# Shaping a nanobody against a DUF1491 protein

Our target is a DUF1491 domain-containing protein from Alphaproteobacteria, and our binder is a nanobody of 118 residues.

Here is the target: MSLKAKMIVDIIRWSLERQGIQVYIEHKGDSDAGAIFIKHDKGGGLYDVYHRVNDNNIGKKIQFLKTFKEENLNIFFKKQTDIDGDLWLIEVVSKGFDLHSLFLKQDL

And here is the starting design: QVQLVESGGGLVRPGGSLRLSCAASGSDFSTYAYGWYRQAPGKQRELVARIYPPSITEYADSVKGRFTISRDNAKNAVYLQMNSLKPEDTAVYYCNALVVLSLEPDYWGQGTQVTVSS

This is the structural model for those sequences.
Amino acid sequence: MSLKAKMIVDIIRWSLERQGIQVYIEHKGDSDAGAIFIKHDKGGGLYDVYHRVNDNNIGKKIQFLKTFKEENLNIFFKKQTDIDGDLWLIEVVSKGFDLHSLFLKQDL
Amino acid sequence: QVQLVESGGGLVRPGGSLRLSCAASGSDFSTYAYGWYRQAPGKQRELVARIYPPSITEYADSVKGRFTISRDNAKNAVYLQMNSLKPEDTAVYYCNALVVLSLEPDYWGQGTQVTVSS
């Protein structure tokens, strides 16, 4: 079973925004097959970053990568977009929200 | 809290059609993604189709092109139109409801039997 990348982004955005969580599309990618990065602004200059690859042979499609400080994160995404201009970058802004547990529960 | 009641199952010959219905009550219908799962004897329950709010759908490869999931917000109902049925589609079909990206538990109906046989 596979959803197009834009559909995954739309599902994430709709689901979080209805819970009062701000979601921003910082980089639009390819609607069909674009890789998806999700950065979770936890406050205090810290970001948890998740990566989804569009590969049905991988068990967990959304995987936690790393916690970044803001300056290191900006450098990381500059490199990623230079490598792949078709990626999606979504920002989720919530200090107390446990996004990691939700991705563990539901693999999109 | 959501209650789900399936209906529309039955006996049908190969190549035939059935339409399953799932009546949802007890909650805000529009906030849930709804899925149809099936379980054949001796097999694990598998996802057949899901519809995410507002109308994004996904299907198991084995049913793509033959089955269609839909929702009717006015009736608080979810449907599975099953065409070109095969003996391999024989199973108990369950309606499922969940809130995407939430710790709220899934909700399940009691199931409706679909039998495809000569």

We number straight along each chain, without an antibody numbering scheme. Every complex we look at is a model, and every binding outcome is a prediction drawn from it.

The nanobody starts out with CDR1 touching the target's R18, while CDR2 covers the target's N-terminus and the helical residues M7, I11 and W14. In CDR3, the binder's L101 nestles among the target's I12, S15, L16, L102 and F103, and the loop's backbone hydrogen-bonds to Q19, K105 and Q106.

Each candidate is built on the best design so far, which we call the parent, and compared with it. Mutations always refer to the binder.

## CDR3 and the target's C-terminal end

We begin with Y59F, S102I and E104K, and predicted binding is much weaker. Position 59 only grazes the target's M1 either way, and position 104 keeps its backbone hydrogen bond to the target's K105. The binder's S102 also bonds to K105, but isoleucine gives that up and leans on the target's Q19.

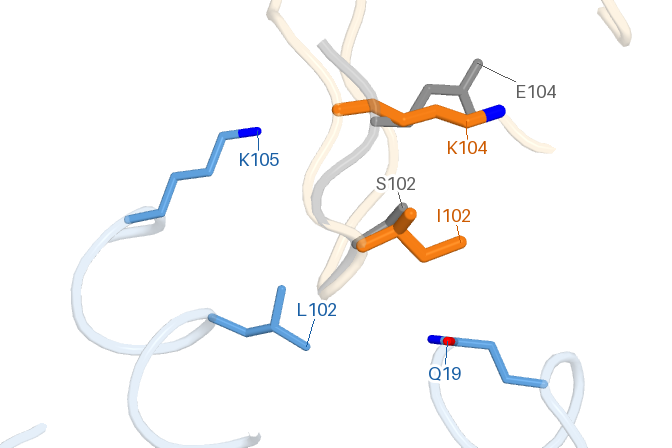
S102I and E104K near the target's Q19, L102 and K105, with old side chains in gray, new ones in orange and target residues in blue. Dashes in these pictures mark polar contacts in a single prediction; some don't hold up in repeat predictions, and the text doesn't count them.

Now take S102I alone. Predicted binding is again much weaker, with the same exchange of the K105 bond for packing on Q19. So this mutation is enough to do the damage, perhaps because a bulky, greasy side chain fits poorly where the small, polar serine sits.

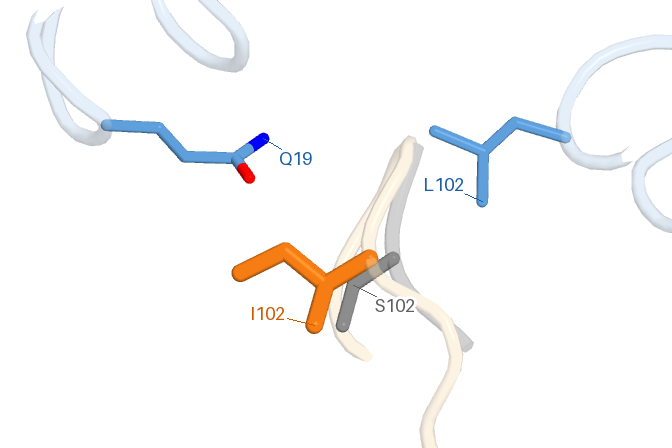
S102I beside the target's Q19 and L102.

With V99I and E104D, predicted binding hardly moves. Both positions keep their backbone bonds, to the target's Q106 and K105 respectively, and the binder's L101 gains contact with the target's L108. Conservative swaps seem tolerable where the backbone makes the contact. We keep the parent.

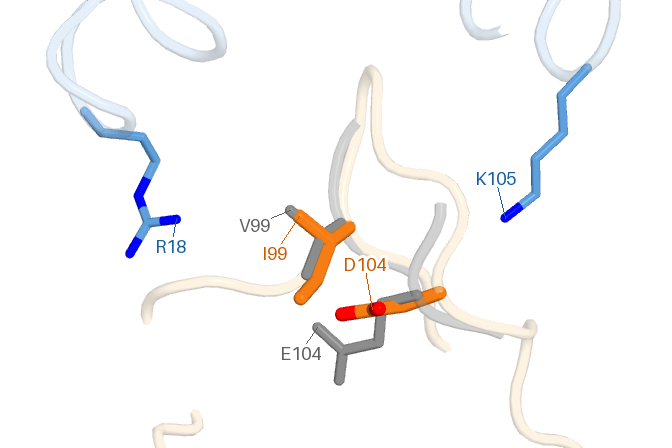
V99I and E104D with the target's R18 and K105.

Combining I56A, V100Q and L103A gives weaker predicted binding. A56 loses the target's I11, and A103 scarcely reaches the target's L102. Q100 trades valine's packing on the target's S15 and L108 for contact with I11 and a hydrogen bond to Q106. The binder's Y52 picks up L108, but its L101 loses the bond to Q106. Thinner hydrophobic packing may be the cost, though we cannot single out one mutation.

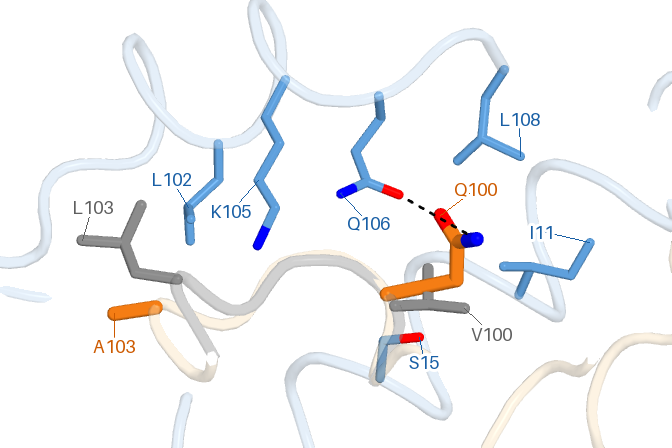
V100Q and L103A among the target's I11, S15, L102, K105, Q106 and L108.

## CDR2 and the edges of CDR3

Next come I56V, L103S and D106Q, which leave predicted binding about the same. V56 still covers the target's M7 and I11, S103 only brushes the target's L102, and the binder's position 106 makes no lasting contact before or after. The binder's L101, S102 and E104 lose backbone bonds to the target's Q106 and K105, so those bonds seem not to be decisive. The parent stays.

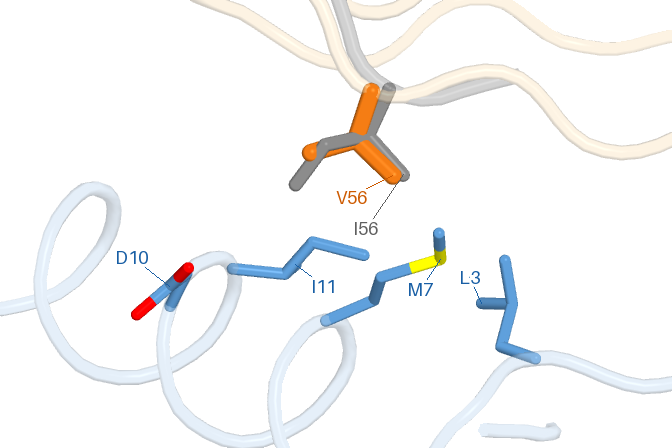
I56V with the target's L3, M7, D10 and I11.

Put I56V together with E58T and Y59R, and predicted binding becomes much weaker. Yet V56 keeps the target's M7 and I11, T58 keeps M1 and L3, R59 still just grazes M1, and the binder's Y52 gains L108. The contacts don't explain the drop. Since V56 was tolerated a moment ago, suspicion falls on the other two mutations.

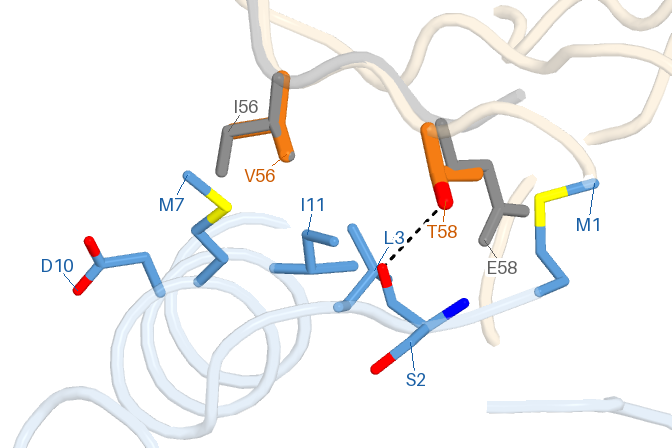
I56V and E58T along the target's M1, S2, L3, M7, D10 and I11.

For V99L with E104K, predicted binding is stronger. The backbone bonds to the target's Q106 and K105 persist, while the binder's L98 now packs against Q106 and its L101 against L108. The loop may be settling more snugly, although neither mutation is tested alone. This candidate becomes the parent.

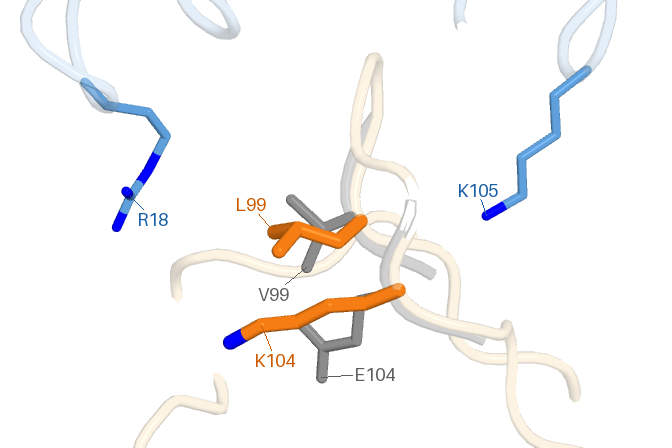
V99L and E104K near the target's R18 and K105.

## The hydrophobic pocket and the helix face

L101N and L103E make predicted binding much weaker. Asparagine hydrogen-bonds to the target's S15 and Q106, but lets go of I12, L102 and L108. E103 loses leucine's packing on the target's L102 and its backbone bond to K105. The binder's L98 and L99 also lose their hold on Q106, though Y52 gains L108. New polar bonds probably cannot repay the lost hydrophobic packing.

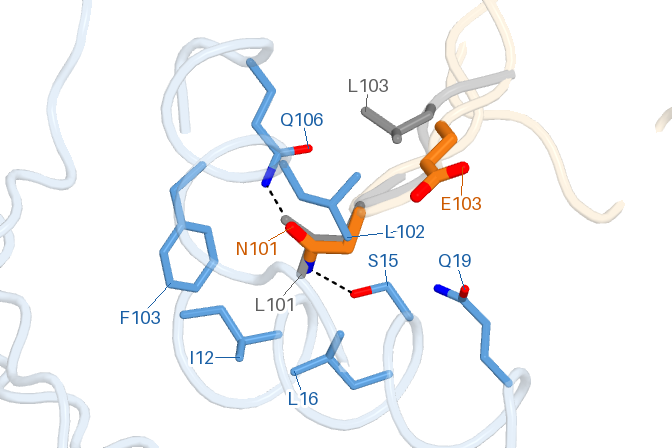
L101N and L103E amid the target's I12, S15, L16, Q19, L102, F103 and Q106.

What about I56L? Predicted binding is much weaker. Isoleucine rests on the target's M7 and I11, but with leucine the model finds no reliable placement for the binder, so we have no new contacts to read. The two are isomers and valine was tolerated, which suggests that branching close to the backbone matters here.

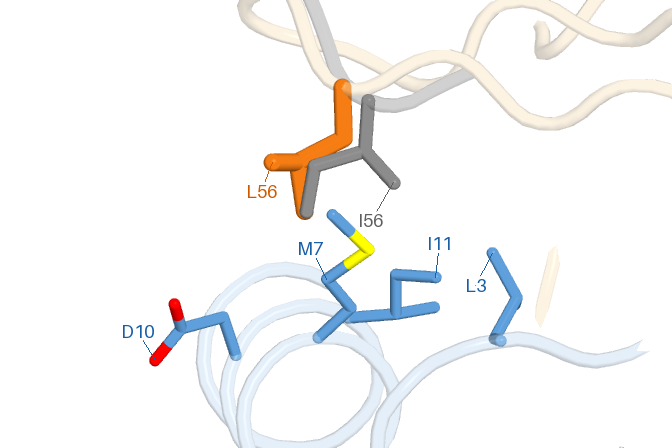
I56L by the target's L3, M7, D10 and I11.

With P53M, I56W and L101Q, predicted binding is much weaker, and the pose is uncertain here too. In the parent, P53 lies against the target's W14, I56 against M7 and I11, and L101 in the hydrophobic pocket. Losing proline's rigidity, adding tryptophan's bulk or burying a polar amide could each be responsible.

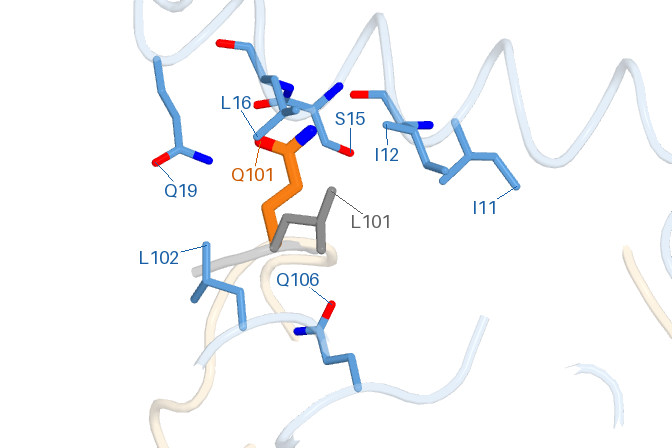
L101Q, with the candidate laid onto the parent's pose, among the target's I11, I12, S15, L16, Q19, L102 and Q106.

## Around the rim of the site

The combination of T31I, E58L and K104E yields stronger predicted binding. I31 keeps threonine's contact with the target's R18 and adds W14. L58 touches the target's S2 as well as the M1 and L3 that glutamate reached. Position 104, back to its original residue, now only skims the target's K105, and the binder's L98 slips off Q106. Nonpolar side chains meeting nonpolar neighbours at 31 and 58 plausibly account for the gain. We carry all three mutations forward.

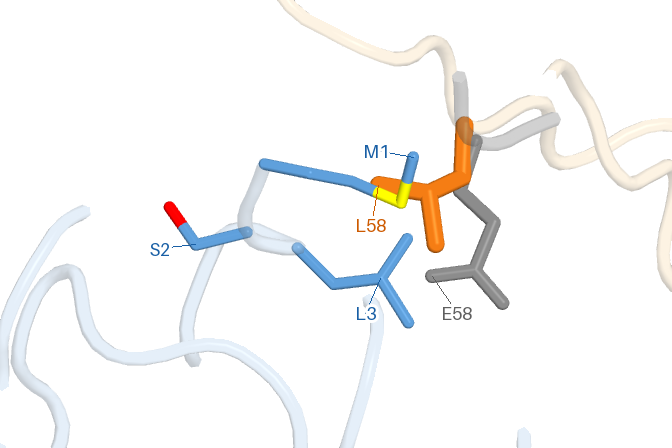
E58L against the target's M1, S2 and L3.

When we try L58I, V100I and S102F, predicted binding is much weaker. I58 loses the target's S2, while I100 adds I11 and L108 to valine's contact with S15. Where serine hardly touches the target in this parent, F102 presses on Q19 and makes a backbone bond to K105. The binder's L99 loses the target's R18. As with S102I, a large side chain meets Q19, so crowding there is a reasonable suspect, though the other mutations may contribute.

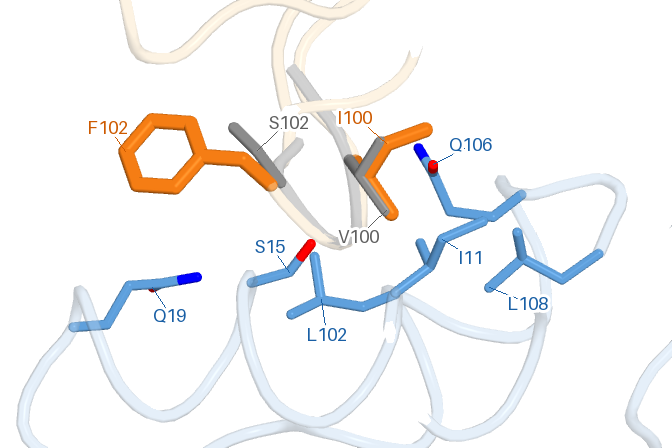
V100I and S102F with the target's I11, S15, Q19, L102, Q106 and L108.

L98Q, on its own, strengthens predicted binding. Leucine makes only glancing contact with the target's Q106, whereas glutamine hydrogen-bonds to it. An amide can both donate and accept hydrogen bonds, so it probably suits this polar neighbour better. This is our new parent.

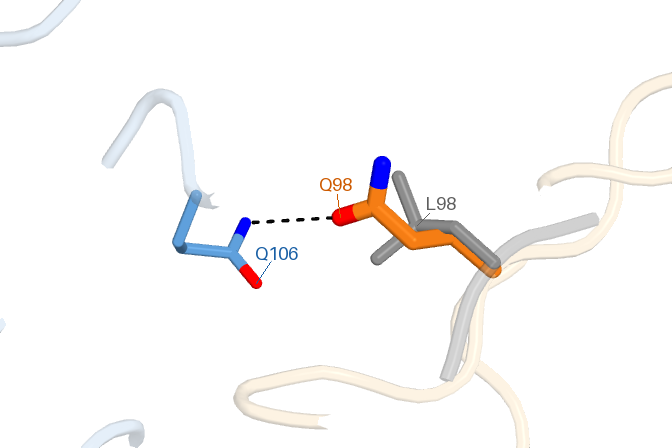
L98Q next to the target's Q106.

## In and beside the pocket

With L101K, predicted binding is much weaker. Leucine packs among the target's I12, S15, L16, L102, F103 and Q106, while lysine leaves us without a trustworthy pose. Burying a charge in so nonpolar a pocket is likely to be costly.

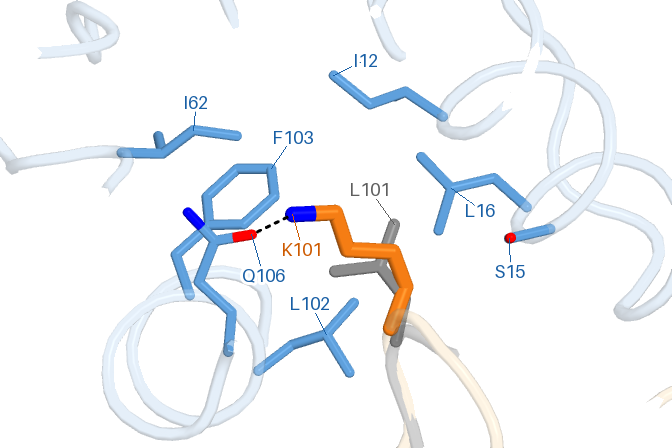
L101K with the target's I12, S15, L16, I62, L102, F103 and Q106.

L103R leaves predicted binding essentially unchanged. Leucine's packing on the target's S101 and L102 gives way to a salt bridge with the target's D98. That looks like an even trade, and we keep the parent.

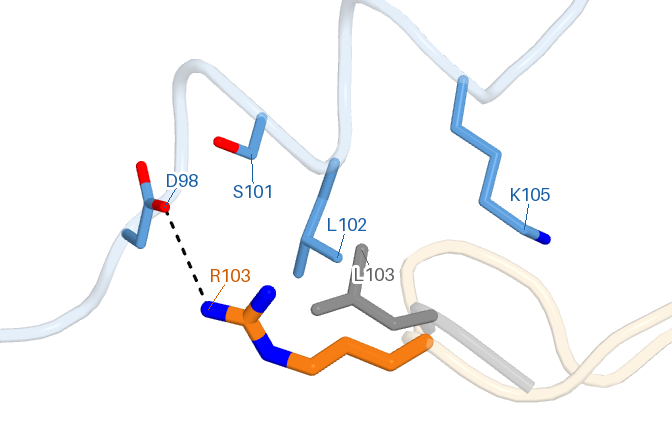
L103R near the target's D98, S101, L102 and K105.

For L101A, the prediction is much weaker binding. Alanine keeps the target's S15 and L16 and the backbone bond to Q19, but loses I12, L102, F103 and Q106. Being nonpolar is apparently not enough: the side chain also has to fill the pocket.

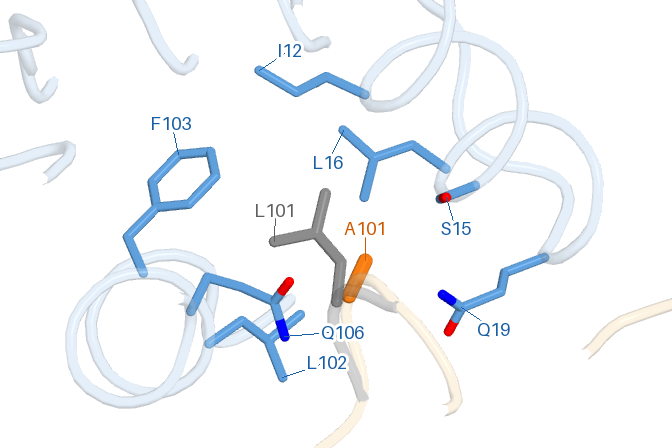
L101A among the target's I12, S15, L16, Q19, L102, F103 and Q106.

## The whole interface

The best design is the L98Q candidate, which differs from the start by T31I, E58L, L98Q and V99L. Its predicted binding is much stronger than the starting design's, and its interface is modelled with confidence.

Here is its sequence: QVQLVESGGGLVRPGGSLRLSCAASGSDFSIYAYGWYRQAPGKQRELVARIYPPSITLYADSVKGRFTISRDNAKNAVYLQMNSLKPEDTAVYYCNAQLVLSLEPDYWGQGTQVTVSS

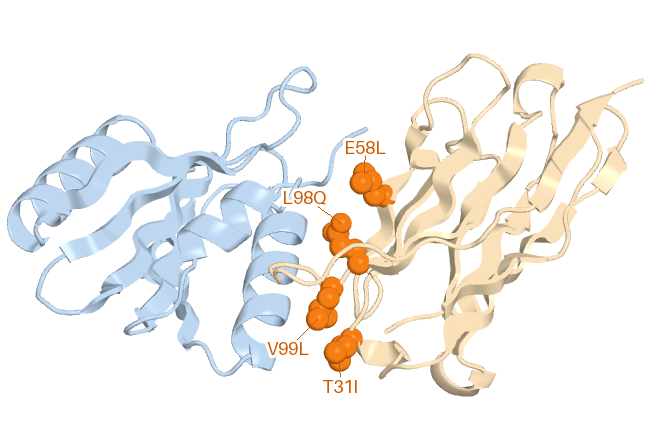
The final complex, with the target in pale blue, the binder in pale orange and side chains that differ from the start as orange spheres.

So what does this target want? Above all, the predictions favor leucine at the binder's position 101, filling the pocket lined by the target's I12, L16, L102 and F103. Every candidate with a smaller, polar or charged residue there has much weaker predicted binding. Alongside it, the binder's L99 and V100 rest on the target's R18 and S15, and its Q98 offers a hydrogen bond to the target's Q106.

Across the helix face and N-terminus, the predictions favor nonpolar packing from the binder: I31 and P53 on W14, Y52 on L3 and I11, a beta-branched residue at 56 on M7 and I11, and L58 over M1 to L3. The evidence for positions 31, 58 and 99 comes only from combined mutations.

The binder's positions 103 and 104 appear forgiving. Elsewhere, the predictions argue against bulky hydrophobic residues in place of its S102, against leucine at 56, and against trading the packing of its L101 for extra hydrogen bonds.